User: The target is a DUF4145 domain-containing protein from Gammaproteobacteria.

Target sequence: MNQVDFKDLLLSKSDIESVIYTHIHIEHLVVNFLENSLPEPSHLKPMRLDYFSRVNLALALGIASDLKAPLISLGKMRNDFAHNLGQSIDKNRINNFYGSFSSEHRQKIHKLAHDLGVFGLDEGVNWKDMEPKSKFSLCCISLFYFVRFSVLEQSHSQKL

Starting minibinder: MLTPEEKLDFYAALFDSGNPSMKEILEAIEVVSDATEQKGEISPELEEKVDKLYELVKKKLFS

The predicted pose of the binder on its target:
């Protein structure tokens, strides 16, 4: 799935669907990384690891440690929505999720928003002026590609 | 319908020739990822192209 389709799909989904959809795609990246990084990955299935355990194992195998907080925040949000189906992505939820990223990653999220022009933003428009759903979608896209790039970094490092 | 090698060459040239859009940067991440995940078919020439595009993407995304 390309990045434009991912963003457009998130913007068209309900808030709970967006959280679940993002969680599924990021968990798929994590599972694939584990399967490709371990000598005998067939032993993972009997362990029946949950999402949080899979994230911790991926970190132990070298995924960038500053991705831990946003990966955990996403999992908690998914669990929250599963227990409280009437919830929405409001300003507080997106601020908590956004705040879980490192300062370096947050600067890149802002650059992505500016470069995309996706949310009607002109060059230099402030992150704080974006609607919560748009901020959430941008953070999800960013997290997906931060994880995917961290997997690439690990693959290139291990190959050498 | 481009081969993996043709996709790698296309995005490397795009990155060398200008300032790629964010969409093009994310597309390049997918191209590098797909090529890196292929098993048993990576020639030395293909691997060099993968490494080249990876470094170009790294520079644009995190430099």
């Amino acid at each position: 799935m390309n990045q434009v389709d991912f963003k457009d799909l998130l913007l068209s989904k309900s808030d709970i669907e967006s959280v679940i959809y993002t969680h599924i795609h990021i968990e798929h990246l994590v599972v694939n990384f584990l399967e490709n990084s371990l000598p005998e990955p067939s032993h993972l299935k009997p362990m029946r690891l949950d999402y949080f355990s899979r994230v911790n194992l991926a970190l132990a195998l070298g995924i960038a440690s500053d991705l831990k907080a946003p990966l955990i925040s996403l999992g908690k949000m998914r669990n929250d929505f599963a227990h409280n189906l009437g919830q929405s992505i409001d300003k507080n939820r997106i601020n908590n999720f956004y705040g879980s990223f490192s300062s370096e990653h947050r600067q890149k999220i802002h650059k992505l928003a500016h470069d995309l022009g996706v949310f009607g933003l002109d060059e230099g428009v402030n992150w704080k002026d974006m609607e919560p759903k748009s901020k959430f979608s941008l953070c999800c896209i960013s997290l997906f590609y931060f994880v995917r790039f961290s997997v690439l970094e690990q693959s290139h490092s291990q190959k050498l | 319908m481009l081969t993996p090698e043709e996709k790698l060459d296309f995005y490397a040239a795009l990155f060398d020739s200008g300032n790629p859009s964010m969409k093009e940067i994310l597309e390049a991440i997918e191209v590098v990822s797909d090529a890196t995940e292929q098993k048993g078919e990576i020639s030395p020439e293909l691997e060099e192209k993968v490494d080249k595009l990876y470094e170009l993407v790294k520079k644009k995304l995190f430099s």

Advisor: All structures and binding changes here are computed predictions, not measurements.

User: Summarise the binding consequence of the binder mutations L26F and L61E.

Advisor: Predicted binding is enhanced, making this the current lead. In helix 2, L26 touches the target's Q3 and Y145; the larger F26 lies against L112, S142, Y145 and F146, a mostly hydrophobic patch suited to a ring. In helix 3, L61 only grazes target K108, whereas E61 forms a salt bridge with it and meets F149. Either mutation could be responsible.

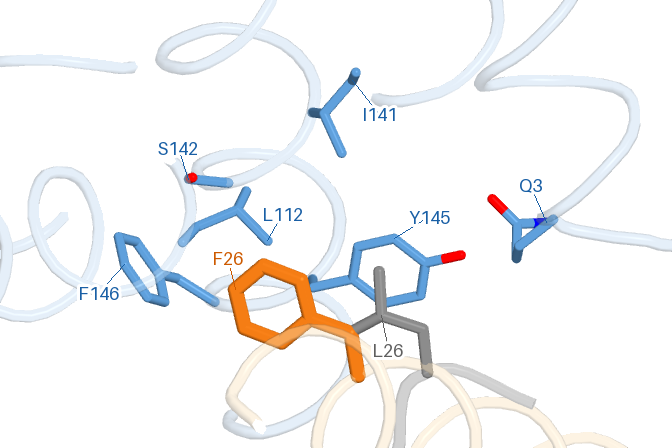
L26F (old side chain gray, new orange) with target L112, S142, Y145 and F146 (blue). In every panel, a dashed line is a polar contact in that particular model; the text counts only contacts that most of the models share.

User: Should S21N and E30Q go into affinity maturation?

Advisor: Yes; they are predicted to boost binding, and both are kept. Loop position 21 touches target D115 either way. Q30 retains the hydrogen bond to target Y145 and rests against it, leaving N2 and Q3. Binder D34 loses its salt bridge to target R148, so the contacts don't readily explain the gain.

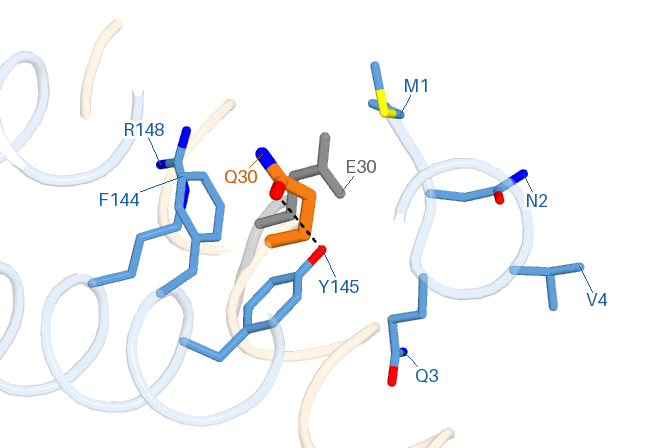
E30Q with target N2, Q3, Y145 and R148.

User: What do V32A and E37D do to the strength of the complex?

Advisor: They greatly weaken it in the prediction, leaving no reliable binding pose. In the current lead, V32 touches target L152 and E37 pairs with target R148. Shorter side chains may fall short of these partners.

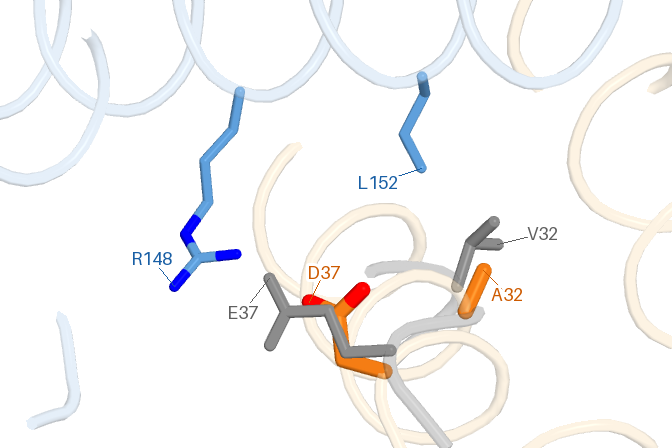
V32A and E37D, overlaid on the earlier pose, with target R148 and L152.

User: How do T36K and E61Y affect binding?

Advisor: Modelled binding improves, and both join the current lead. K36 rests on target L152, which T36 only brushes. Y61 gives up the salt bridge to target K108 but keeps the backbone hydrogen bond and packing there, adding F146 and F149. Broader nonpolar contact may help, as may new hydrogen bonds from binder S33 and E55 to target R148 and H156, respectively.

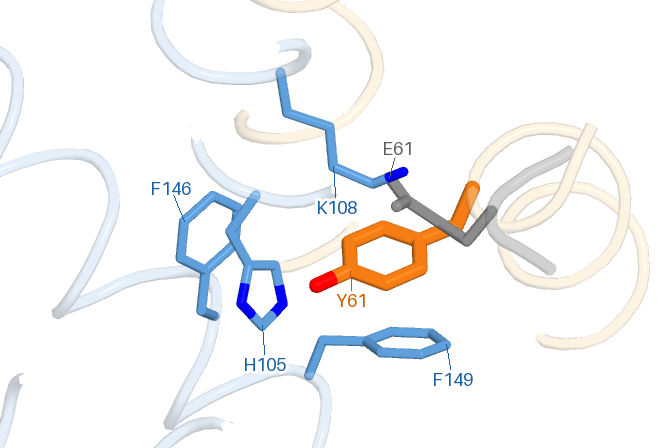
E61Y with target K108, F146 and F149.

User: Should I29M and Y54H be carried forward?

Advisor: No; they are expected to undermine binding severely. M29 keeps I29's contact with target F149 but loses R148. H54 retains Y54's target neighbours, L152, E153 and H156, and adds a hydrogen bond to E153. Binder S33 also loses its hydrogen bond to R148, so loosening around that arginine may outweigh the addition.

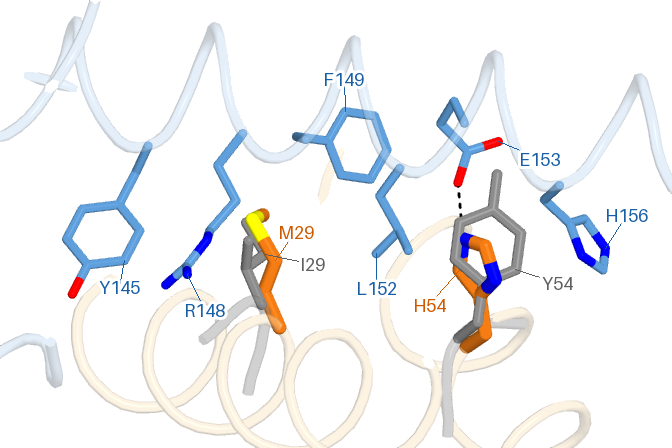
I29M and Y54H with target R148, F149, E153 and H156.

User: What do F26I and I29F do to the complex?

Advisor: They sharply weaken the predicted complex, and the binder's placement becomes uncertain. Isoleucine may underfill F26's patch around target Y145 and F146, while a ring at 29 may crowd target R148 and F149.

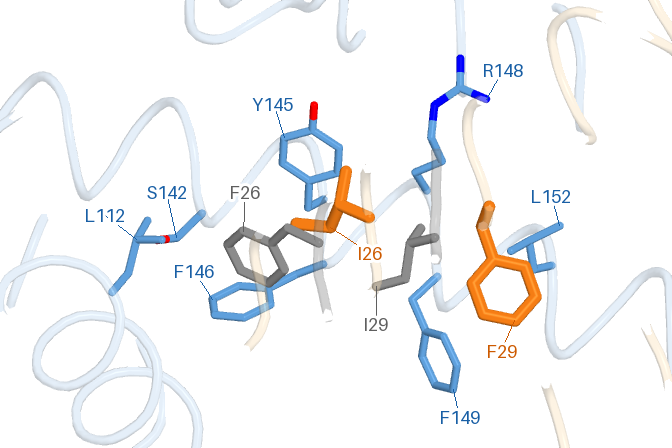
F26I and I29F, overlaid on the earlier pose, with target Y145, F146, R148 and F149.

User: Summarise the effect of F26Y with Y61F.

Advisor: Computed binding is reduced. Y26 keeps F26's contacts, reaches target F6 and hydrogen-bonds to target S142, while F61 preserves Y61's partners. The contacts don't explain the decline, though burying a hydroxyl at 26 could be costly.

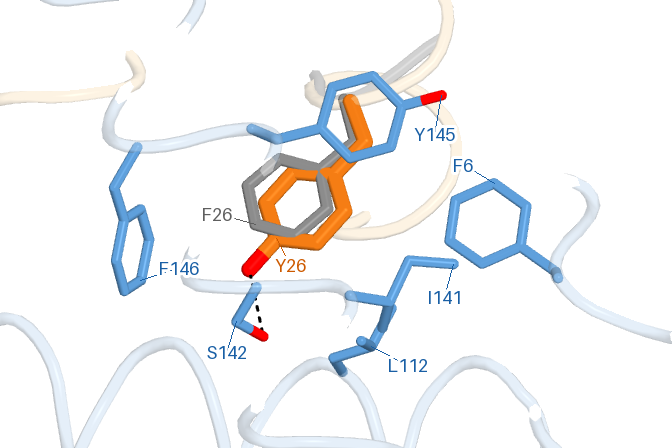
F26Y with target F6, L112, S142, Y145 and F146.

User: Do I29L and Y61L belong in affinity maturation?

Advisor: No; predicted binding falls steeply, with no dependable pose. Leucine branches differently from I29 and may fit target R148 and F149 poorly. At 61, it may not span target K108, F146 and F149 as tyrosine does.

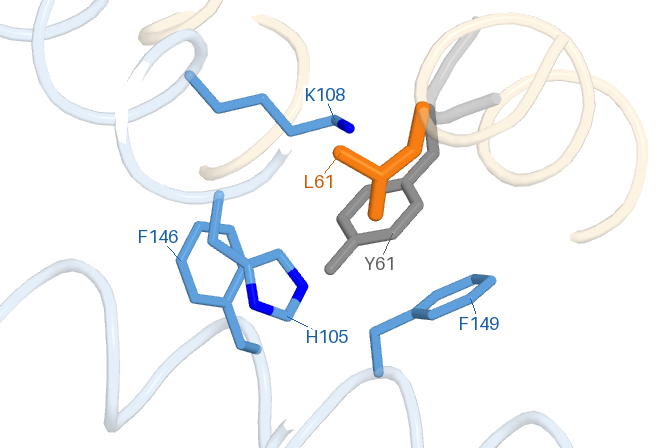
Y61L with target K108, F146 and F149.

User: What happens to the complex with K36L and E37K?

Advisor: It is predicted to be far weaker, and its arrangement is unresolved. E37K turns a salt-bridge partner of target R148 into a like charge, suggesting repulsion. Replacing K36, which lies on target L152, may also contribute.

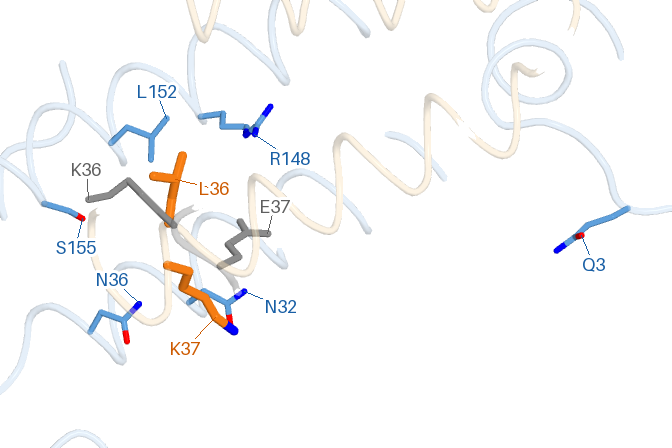
K36L and E37K with target R148 and L152.

User: What is the binding consequence of E47Y and E55N?

Advisor: Predicted binding is essentially unaltered, so the current lead stays. Y47 trades a salt bridge with target K159 for a hydrogen bond and touches target H156. N55 loses E55's hydrogen bond to H156, but binder K36 and D51 each gain one, perhaps compensating.

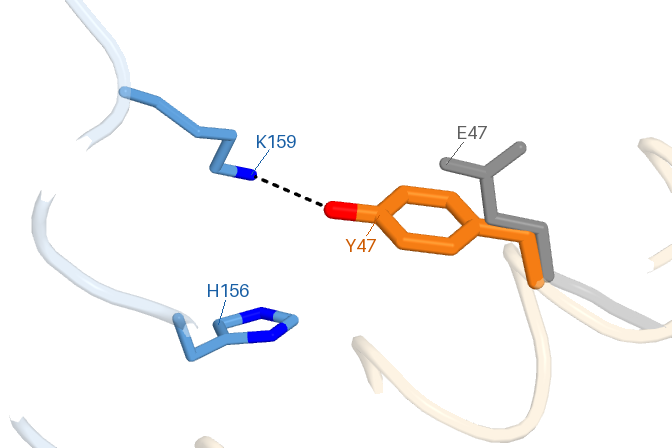
E47Y with target H156 and K159.

User: Should I29F and Y54F be adopted?

Advisor: No; expected binding is much poorer, and no trustworthy pose emerges. F29 may be too bulky beside target R148 and F149, though this trial cannot separate that from losing Y54's hydroxyl near target E153 and H156.

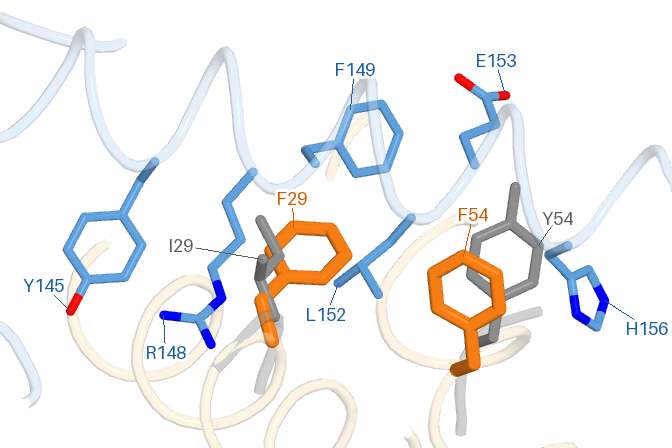
I29F and Y54F with target R148, F149, E153 and H156.

User: How do M22L and E37A change the complex's strength?

Advisor: Its modelled strength drops heavily, without a clear docking position. Flexible M22 lies along target K108, K111 and L112, with a backbone hydrogen bond to D115, and branched leucine may fit less well. A37 also cannot form E37's salt bridge to target R148.

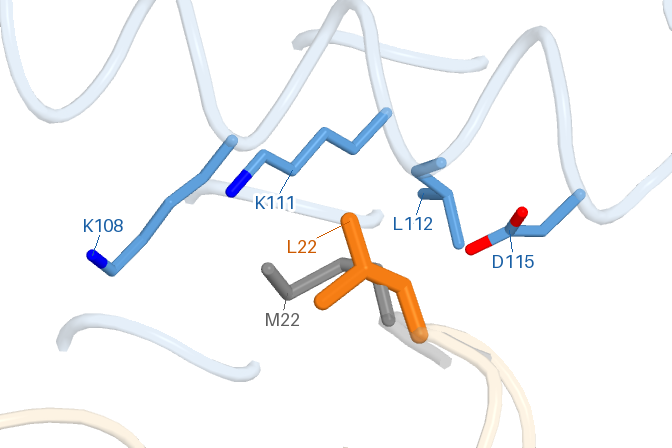
M22L, overlaid on the earlier pose, with target K108, K111, L112 and D115.

User: Summarise what E37D and F62K mean for binding.

Advisor: Little change is predicted, and neither is kept. D37 loses the salt bridge and only skims target R148. K62 keeps F62's contact with target F149 and turns its contact with E153 into a salt bridge. The effects may cancel, or both may be small.

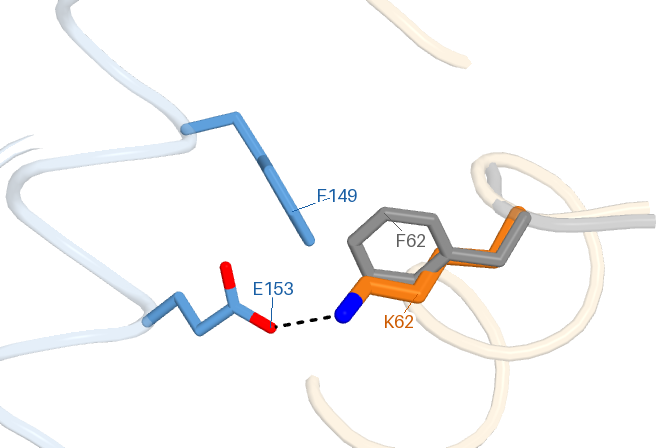
F62K with target F149 and E153.

User: Are K23F and I29W worth including?

Advisor: No; they are predicted to damage binding badly, leaving the pose in doubt. Tryptophan may overfill I29's place against target R148 and F149, although replacing K23, which touches target L116, could matter too.

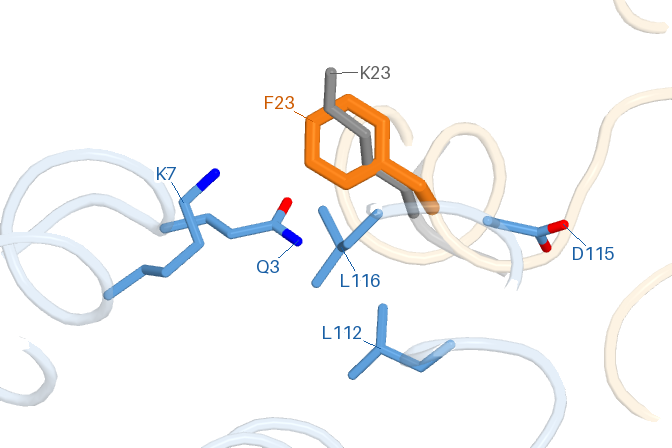
K23F with target L112, D115 and L116.

User: What do S33A and V57F do to binding strength?

Advisor: They lower it greatly in the prediction, with no settled pose. Alanine cannot make S33's side-chain hydrogen bond to target R148, and phenylalanine may clash where V57 already meets target F149.

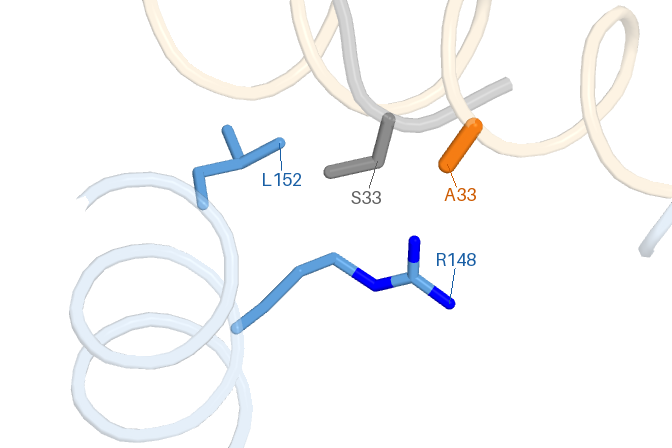
S33A, overlaid on the earlier pose, with target R148 and L152.

User: How does binding respond to S33Y and Y54Q?

Advisor: Computed binding is much reduced, and the binder cannot be placed reliably. Tyrosine may not fit S33's spot against target R148, while glutamine lacks the ring Y54 sets against target L152, E153 and H156.

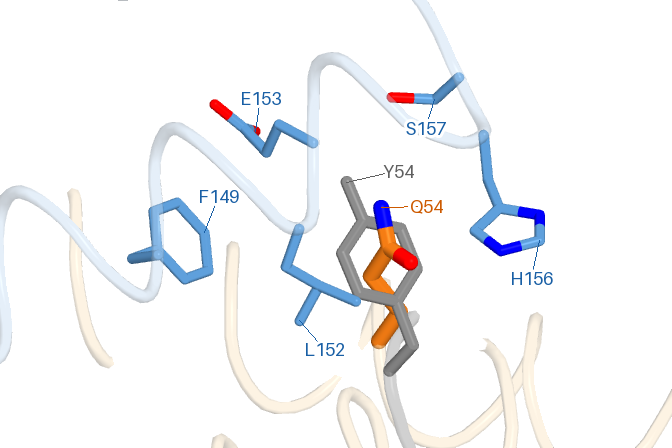
Y54Q with target L152, E153 and H156.

User: Should S33A and E37D go into affinity maturation?

Advisor: They are optional; predicted binding seems unaffected, and the current lead stands. A33 loses the hydrogen bond but touches target R148 and L152, and D37 keeps the R148 salt bridge here. This tolerance suggests that V32A and V57F drove the losses in their respective trials.

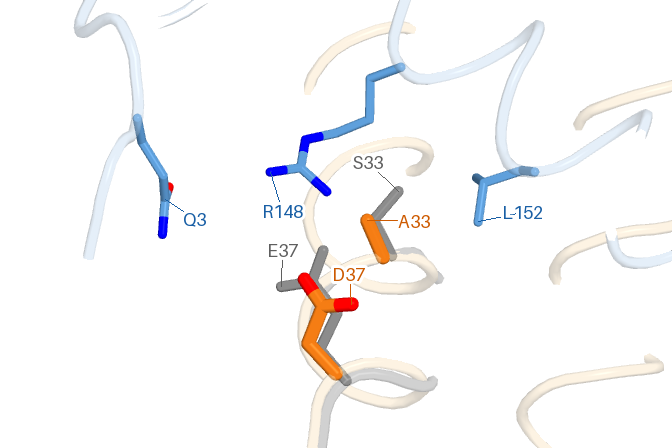
S33A and E37D with target Q3, R148 and L152.

User: Which design is best overall?

Advisor: The one carrying S21N, L26F, E30Q, T36K and L61Y, with a confidently modelled interface and far better predicted binding than the start.

Final design: MLTPEEKLDFYAALFDSGNPNMKEIFEAIQVVSDAKEQKGEISPELEEKVDKLYELVKKKYFS

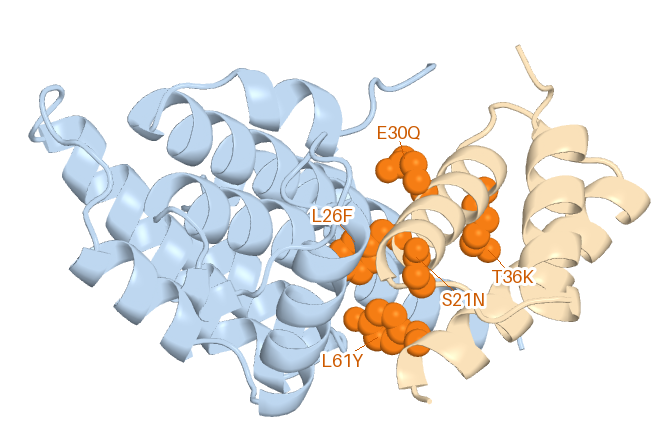
The final complex, target pale blue and binder pale orange, with side chains that differ from the start as orange spheres.

User: What does this target want from a binder?

Advisor: The predictions favor closely fitted nonpolar contacts: phenylalanine at binder position 26 against target L112, Y145 and F146, tyrosine at 61 across K108, F146 and F149, and tyrosine at 54 beside L152, E153 and H156. They favor keeping the binder's flexible M22 and its compact, branched I29, V32 and V57. Around target R148, they suit a binder with glutamine at 30, a small residue at 33 and an acid at 37, with lysine at 36 reaching target L152. Binder positions 47, 55 and 62 appear more permissive.

Because mutations come in pairs, individual preferences remain inferences. With that caveat, the predictions favor avoiding replacements of F26 or I29, a smaller residue at 32, bulk at 33 or 57, and loss of the negative charge at 37.